The target is a DUF4258 domain-containing protein from candidate phyla bacteria.

Target sequence, possibly a single domain: MKFRFTHHAEYRVFIERNISAEAIKETIRTPDTVTALPDGVIKCSKKLEAGMLTVVYCKDKNTYIIITAYFK

Starting nanobody, numbered sequentially along the chain: QVQLQESGGGLVQAGESLRLSCAASGGTSSIGSMGWFRQAPGKEREFVASITWSDGKTYAMDFVKGRFTISRDNSKNTLYLQMNSLKPEDTAVYYCAASFVDIPVDYPGDYRYWGQGTQVTVSS

A model of the two together, with the target as the first chain:
């Protein structure tokens, strides 16, 4: 699984929200819920030990482009 | 795709009130949160307040706390900004924005859809 972040997403996800790349990968691979959004965007969520993680991404060929991720 | 239309802007005197509205249409079931931003001439777009659509949780900047109230009416897919005790410093174009994110967010990059803006002018 290959992914990138949109412009400011990396700082906000990793630094401000303290979310790991591993948690993002797990949520995308085996989500509890998946919602298709407009313009090819996918919103998926998974209950992890730290809480309910939500990842918003789109796919460009073989790459997952992470738009944002957050705990709710 | 979601479409946003602001209304309620105008010219008022300092100390007066205005209520901005933002009607959302299209794929509105995808909205996680909505917010208000503003932009004064020569300045960067500035976050004002946001609200999570499902539970109504809000976040607002300190410079407007006590004066501005963000709210929504889910049955009408409409976002509101009640602006009281207006000051000349509040003069700006106010933008409505919608995000897929379902927590209150204050960063423009988290917002996917934007309205055209409505001018608010506060004279002394």
């Amino acid at each position: 699984m290959k992914f990138r972040f949109t412009h400011h997403a990396e700082y906000r996800v990793f630094i401000e929200r303290n979310i790991s790349a591993e948690a993002i990968k797990e949520t995308i691979r085996t989500p509890d819920t998946v919602t298709a959004l407009p313009d090819g965007v996918i919103k998926c969520s998974k209950k992890l030990e730290a809480g309910m993680l939500t990842v918003v991404y789109c796919k460009d060929k073989n790459t997952y482009i992470i738009i944002t991720a957050y705990f709710k | 795709q979601v479409q946003l239309q602001e209304s309620g802007g105008g010219l008022v005197q300092a100390g007066e009130s205005l209520r901005l509205s933002c009607a959302a249409s299209g794929g509105t079931s995808s909205i996680g949160s909505m917010g208000w931003f503003r932009q004064a001439p020569g300045k960067e777009r500035e976050f004002v307040a946001s609200i999570t659509w499902s539970d109504g949780k809000t976040y607002a900047m300190d410079f407007v706390k006590g004066r501005f109230t963000i709210s929504r009416d889910n049955s009408k897919n409409t976002l509101y900004l009640q602006m009281n005790s207006l000051k000349p410093e509040d003069t700006a174009v106010y933008y409505c924005a919608a995000s897929f994110v379902d927590i209150p967010v204050d960063y423009p990059g988290d917002y996917r859809y934007w309205g055209q803006g409505t001018q608010v002018t506060v004279s002394s």

All structures and binding outcomes here are computed predictions, not laboratory measurements.

## Variant 1

Does replacing two residues in the nanobody's CDR3 loop, Val101Tyr and Asp102Glu, enhance predicted affinity over the starting design?

No, predicted affinity is diminished. Originally, Val101 rests against target Tyr70, while Asp102 forms salt bridges with target Lys43 and Lys72 and hydrogen-bonds to Tyr70 and Lys72. The variant cannot be placed reliably. Glutamate keeps the charge but adds length, and tyrosine adds bulk, so either might disturb the fit.

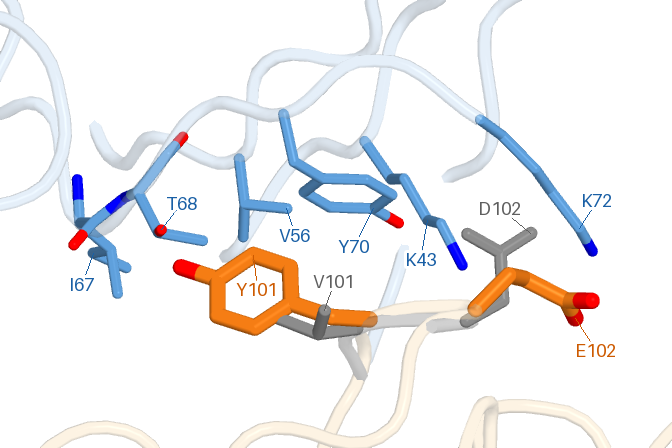
Val101Tyr and Asp102Glu overlaid on the earlier pose near target Lys43, Tyr70 and Lys72, with old side chains gray, new ones orange and target residues blue. Dashes in these pictures mark polar contacts in a single prediction; the discussion ignores those that don't recur across predictions.

## Variant 2

What binding outcome is expected from Thr52Leu in CDR2?

Binding is likely comparable to that of the current lead, still the starting design, which is kept. Thr52 only grazes target Lys72, so there may be little to lose, although the leucine's own contacts are uncertain.

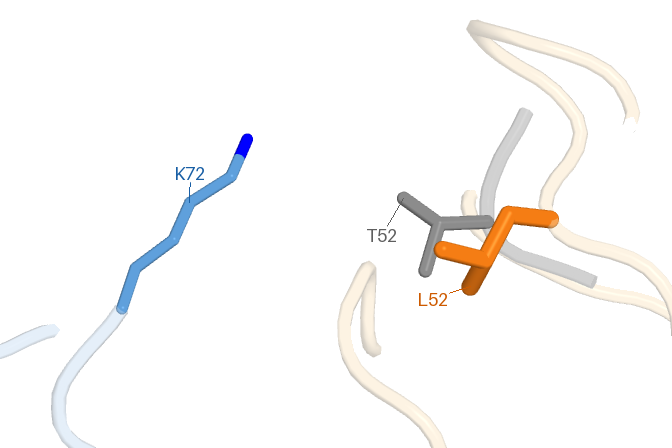
Thr52Leu beside target Lys72.

## Variant 3

Should I expect Asp110Arg in CDR3 to boost binding?

No, expect a decline. The binder's Asp110 pairs with target Arg12 and Arg17, and with arginine in its place no dependable pose emerges. Reversing the charge probably turns attraction into repulsion, so the aspartate stays.

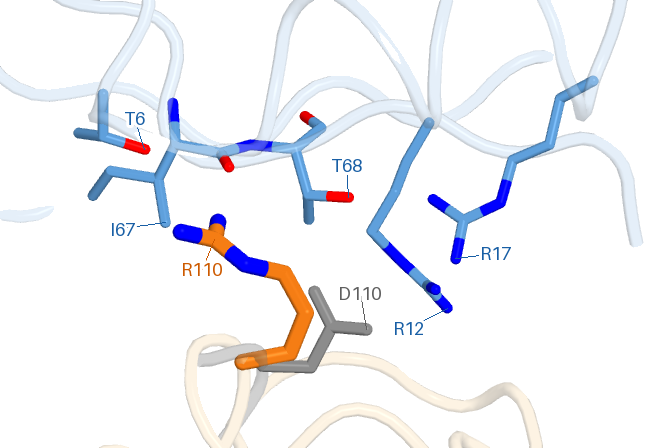
Asp110Arg overlaid on the earlier pose near target Arg12 and Arg17.

## Variant 4

How would you characterise the impact of Asp102Ser and Asp106Glu, both in CDR3, on the bound state?

The modelled bound state is destabilised, and the pair is dropped. Serine cannot reproduce Asp102's salt bridges to target Lys43 and Lys72, while glutamate lengthens a side chain that already reaches target Arg12. The new contacts are unresolved, and either replacement could be responsible.

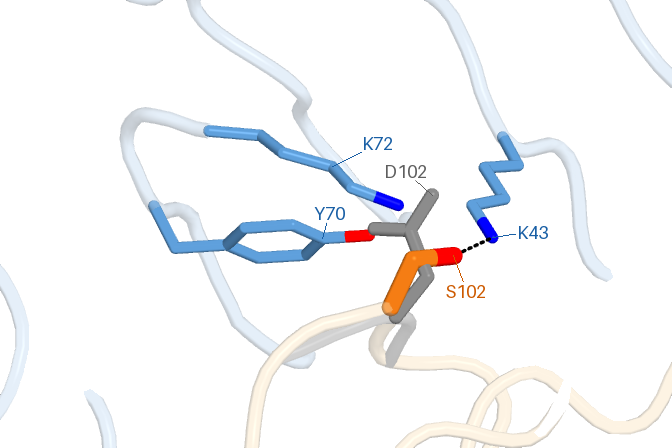
Asp102Ser with target Lys43, Tyr70 and Lys72.

## Variant 5

Does Ser54Asp in CDR2 improve predicted recognition of the target?

Yes, predicted recognition improves. The binder's Ser54 merely brushes target Lys72, whereas aspartate forms a salt bridge with it. Giving this positive side chain another negative partner plausibly explains the gain, and the variant becomes the current lead.

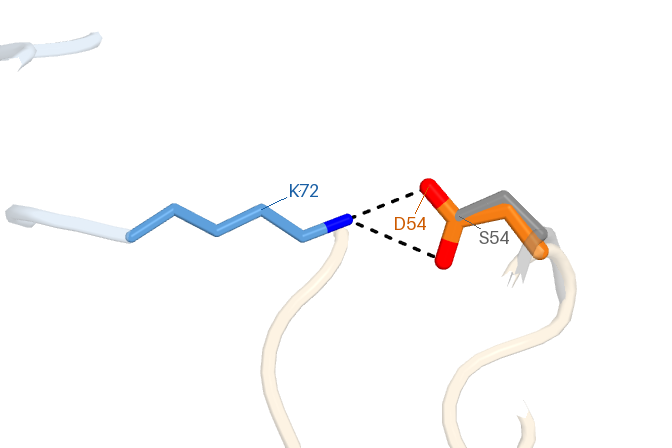
Ser54Asp next to target Lys72.

## Variant 6

What is the expected effect on binding of Ser30Arg in CDR1 together with Asp102Leu in CDR3?

They are expected to diminish binding sharply, and neither is kept. In the lead, Ser30 lies against target Pro38 and Asp102 engages target Lys43, Tyr70 and Lys72. The variant has no trustworthy pose. Leucine offers the lysines no charge, a plausible cost, but the bulky arginine may also contribute.

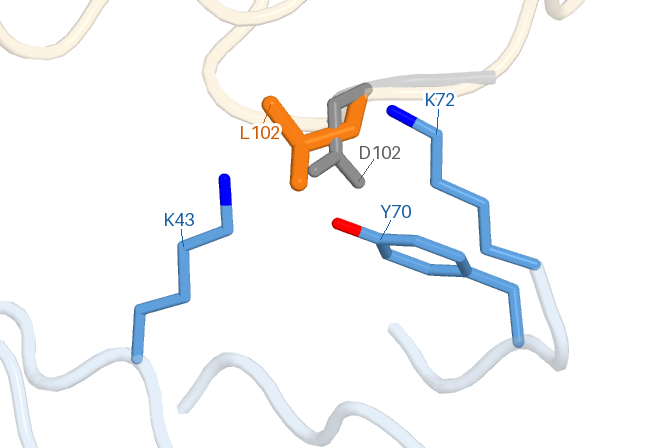
Asp102Leu overlaid on the earlier pose among target Lys43, Tyr70 and Lys72.

## Variant 7

Does Tyr107Ser in CDR3 show enhanced predicted affinity over the current lead?

No, predicted affinity falls, so tyrosine stays. The binder's Tyr107 hydrogen-bonds to target His8 and lies against both His8 and Arg12 on a target helix. Serine touches and hydrogen-bonds to Arg12 but loses His8, suggesting that the new bond cannot make up for the ring's reach.

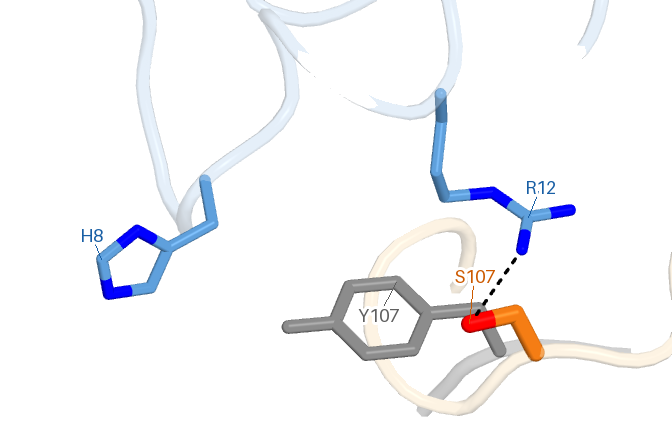
Tyr107Ser beside target His8 and Arg12.

## Variant 8

How should Phe100Leu with Ile103Asn, both in CDR3, fare against the current lead?

Binding is likely to be severely impaired, and the lead stands. Its Phe100 covers target Leu37, Pro38 and Val41, while its Ile103 leans on target Tyr70 and Lys72. The variant's placement is uncertain. Shrinking one side chain and making the other polar could both erode hydrophobic packing, but their shares cannot be separated.

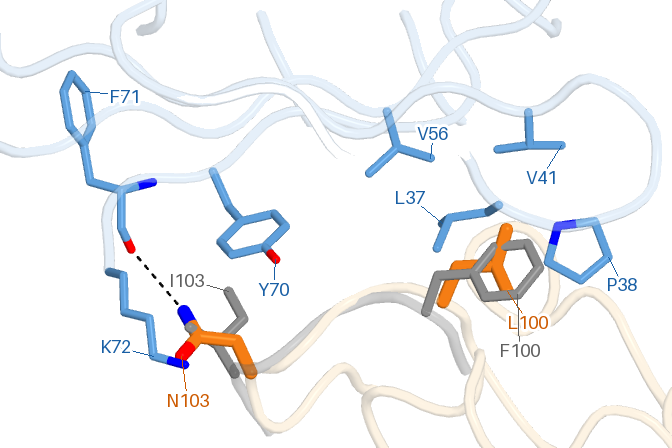
Phe100Leu and Ile103Asn near target Leu37, Pro38, Val41, Tyr70 and Lys72.

## Variant 9

Should I expect a boost from combining Asp102Glu and Arg112Tyr in CDR3?

No, a decline is predicted, and both are set aside. Tyrosine cannot keep Arg112's salt bridge to target Asp39, and glutamate may overreach Asp102's partners, target Lys43 and Lys72. No reliable pose settles the matter. Both variants carrying Glu102 have done poorly, but neither tests it alone.

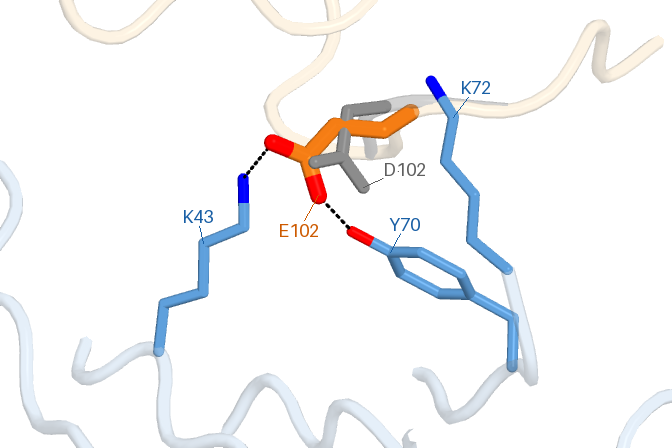
Asp102Glu near target Lys43, Tyr70 and Lys72.

## Variant 10

What does Val101Asp in CDR3 do to the bound state?

The bound state is predicted to be greatly stabilised, making this the current lead. Valine only packs against target Tyr70. Aspartate retains that contact, adds a salt bridge to target Arg17, and touches and hydrogen-bonds to target Thr68. A short acid seems well suited to this spot between a strand and a positively charged helix.

The surrounding interface also adjusts. The binder's Asp55 gains a salt bridge to target Lys72, and its Gln1 a backbone hydrogen bond to target Asp39. Binder Phe100 trades target Pro38 for Val56, and backbone hydrogen bonds from binder Phe100 to target Lys43 and binder Asp102 to target Tyr70 disappear. The gain may therefore reflect resettling as well as the new charge pair.

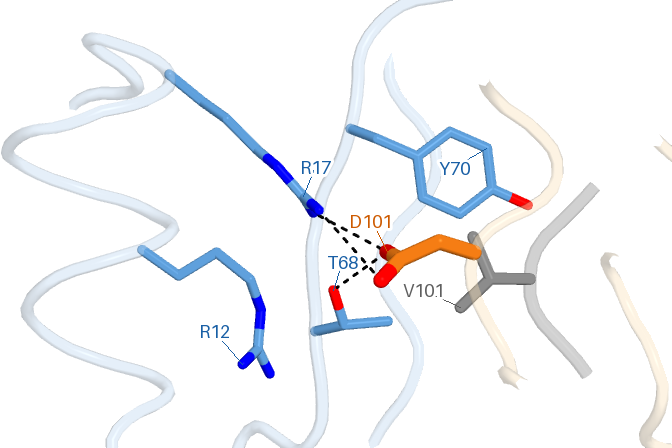
Val101Asp among target Arg12, Arg17, Thr68 and Tyr70.

## Variant 11

Does Arg112Tyr alone, in CDR3, confer better predicted recognition?

No, predicted recognition is essentially unaffected, and the lead is retained. In this lead, Arg112 no longer has a steady partner on the target. Tyrosine reaches target Ile67, but that contact apparently adds little.

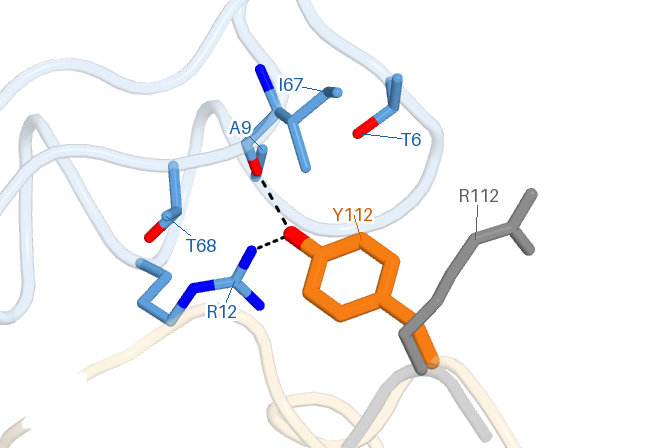
Arg112Tyr near target Ile67.

## Variant 12

What effect on binding is expected from Asp110Tyr in CDR3?

It is expected to diminish binding greatly, so it is discarded. The binder's Asp110 now pairs with target Arg12 while lying near the like-charged target Glu16. Tyrosine would remove that repulsion but also the salt bridge, and the model finds no convincing pose. The attraction appears to matter more, though added bulk could also hurt.

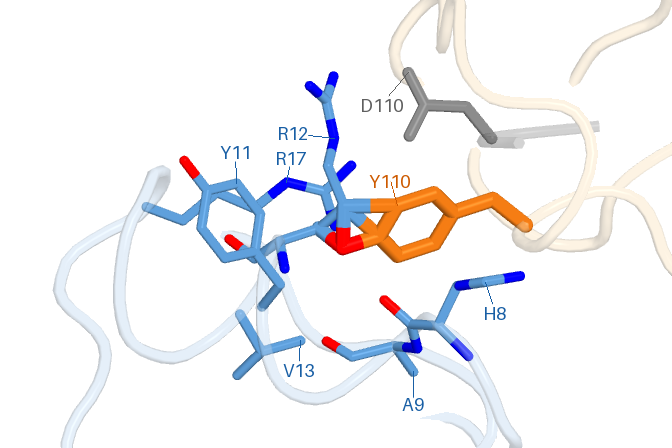
Asp110Tyr near target His8, Arg12 and Arg17.

## Variant 13

Do Gly27Pro in CDR1 and Ile103Phe in CDR3 enhance predicted affinity?

No, predicted affinity drops steeply, and neither is carried forward. Proline settles against target Pro38, which glycine hardly reaches, and phenylalanine touches target Tyr70 and Lys72 as isoleucine does. Binder Gln1 loses its hydrogen bond to target Asp39, but binder Ser30 gains contact with target Leu37, and binder Val105 and Asp106 with target Arg12. These contacts do not explain so large a loss.

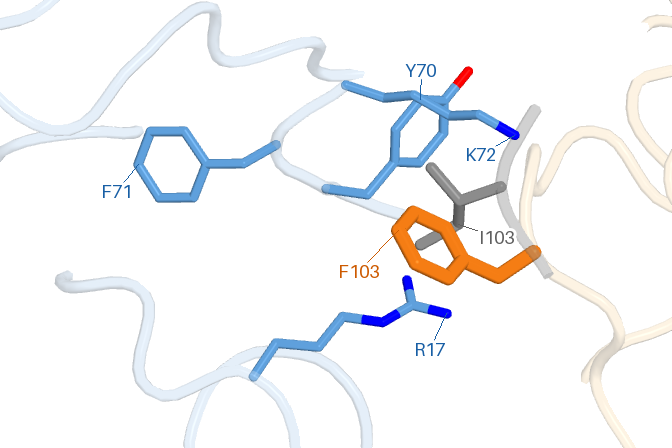
Ile103Phe beside target Tyr70 and Lys72.

## Variant 14

What is the likely binding outcome of Asp54Pro in CDR2 with Phe100Gln in CDR3?

Binding is likely much impaired, so the lead is unchanged. Proline gives up Asp54's salt bridge to target Lys72 and finds no steady contact. Phe100 packs against target Leu37, Val56 and Ile67, whereas glutamine meets target His8 in a different binding pose. Losing a charge pair and a hydrophobic anchor together may be what dislodges the binder.

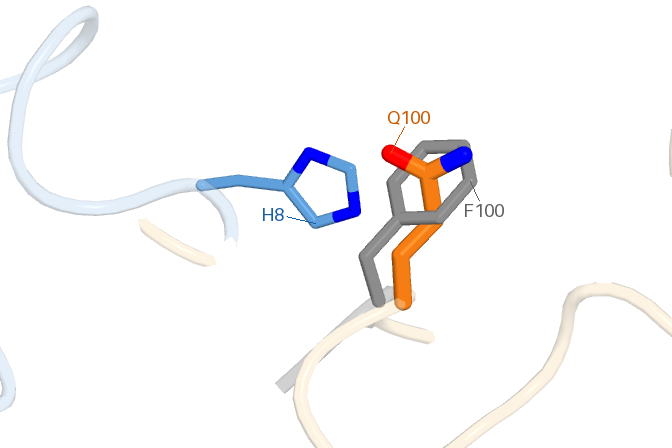
Phe100Gln near target His8, with the old binder overlaid on the new pose.

## Variant 15

Should I expect Ser30Gln in CDR1 to strengthen binding?

No, expect weaker binding, so serine stays. Ser30 only skims target Leu37 and Pro38. Glutamine hydrogen-bonds to target Asp39 and the backbone of Pro38, but binder Phe100 loses contact with target Leu37. Exposed hydrogen bonds compete with water and may be a poor trade for hydrophobic packing.

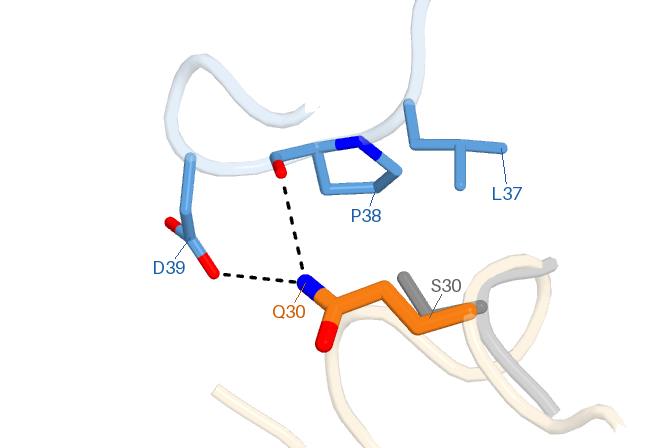
Ser30Gln beside target Leu37, Pro38 and Asp39.

## Variant 16

How do Phe100Tyr and Gly109Leu, both in CDR3, affect the bound state?

The modelled bound state is stabilised, and this variant becomes the current lead. Tyrosine keeps the ring's contacts with target Leu37, Val56 and Ile67 and adds Val41. At binder position 109, glycine's backbone hydrogen bond to target Arg12 gives way to leucine packing against target His8. Broader packing is a plausible reason, though neither replacement can be credited alone.

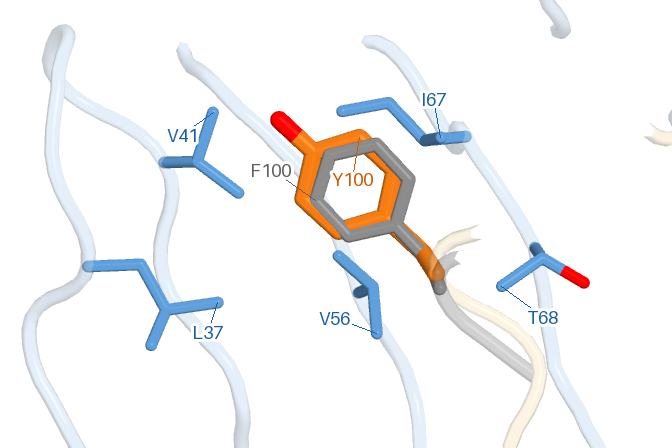
Phe100Tyr against target Leu37, Val41, Val56 and Ile67.

## Variant 17

Does Ser99Ala in CDR3 improve predicted recognition?

No, predicted recognition is about the same, and serine is kept. Neither side chain contacts the target consistently. Binder Asp101 loses a salt bridge it makes to target Arg12 in the lead, with no evident cost.

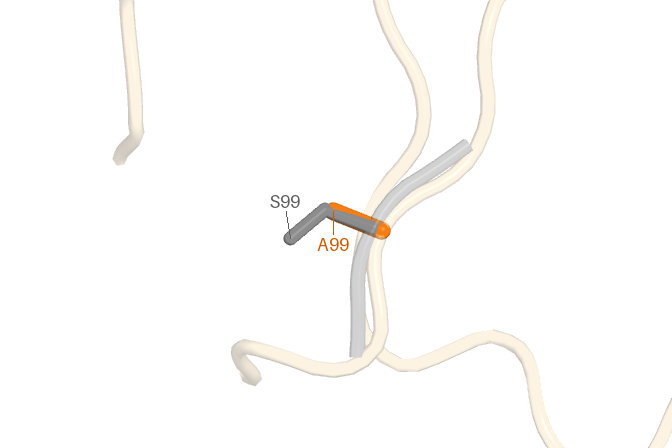
Ser99Ala, with no target residue close enough to draw.

## Variant 18

What is the expected effect of Asp110Thr in CDR3 on binding?

It is expected to weaken binding substantially, and is not adopted. The binder's Asp110 lies against target Arg12 and forms a salt bridge with it, despite target Glu16 nearby. Threonine leaves the pose uncertain. Since this small neutral residue fares badly, as arginine and tyrosine do, lost negative charge is a better common explanation than bulk.

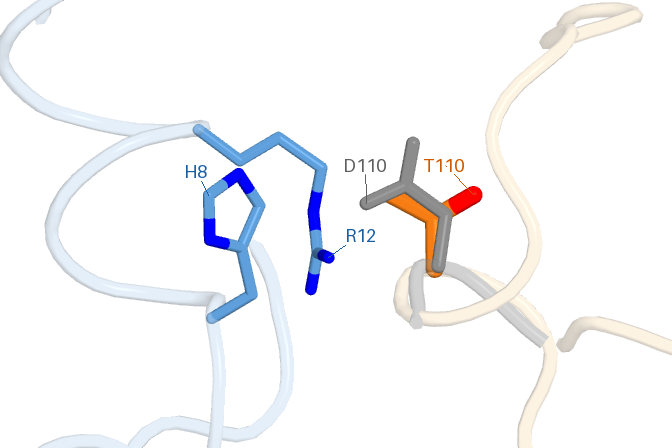
Asp110Thr overlaid on the earlier pose near target His8 and Arg12.

## What the predictions favor

The best design overall is variant 16, carrying Ser54Asp, Phe100Tyr, Val101Asp and Gly109Leu. It is predicted to bind far better than the starting nanobody, with a confidently modelled interface.

Its sequence is: QVQLQESGGGLVQAGESLRLSCAASGGTSSIGSMGWFRQAPGKEREFVASITWDDGKTYAMDFVKGRFTISRDNSKNTLYLQMNSLKPEDTAVYYCAASYDDIPVDYPLDYRYWGQGTQVTVSS

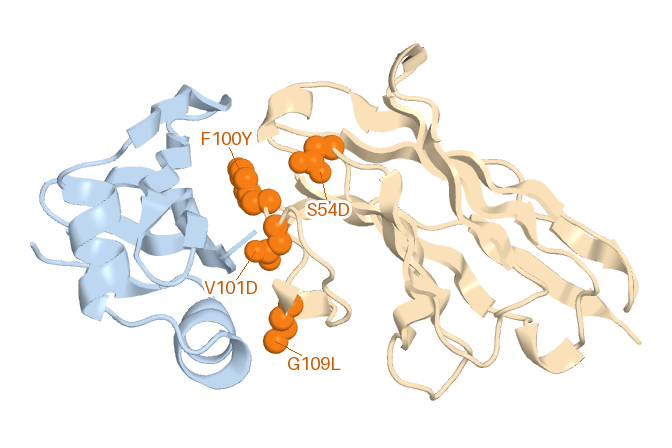
The final complex, with the target pale blue, the binder pale orange and side chains that differ from the start as orange spheres.

The predictions favor short acidic side chains facing the target's positive residues. Binder Asp101 pairs with target Arg12 and Arg17 and hydrogen-bonds to Thr68, while binder Asp110 also holds Arg12. Binder Asp54, Asp55 and Asp102 gather around target Lys72. The support is clearest at binder positions 54, 101 and 110, which were changed singly. Every variant replacing Asp102 does worse, but each carries a second replacement.

They also favor an aromatic ring at binder position 100, covering the target's strand residues Leu37, Val41, Val56 and Ile67. Binder Ile103 against target Tyr70 and Lys72, and binder Leu109 against target His8, complete the packing. Tyrosine is preferred to serine at binder position 107, although it makes no steady contact in the final model.

The changes to avoid are neutralising or reversing binder Asp110, giving up the ring at binder position 100, and adding peripheral hydrogen bonds at the expense of hydrophobic packing. The replacements tested singly at binder positions 52, 99 and 112 make little predicted difference.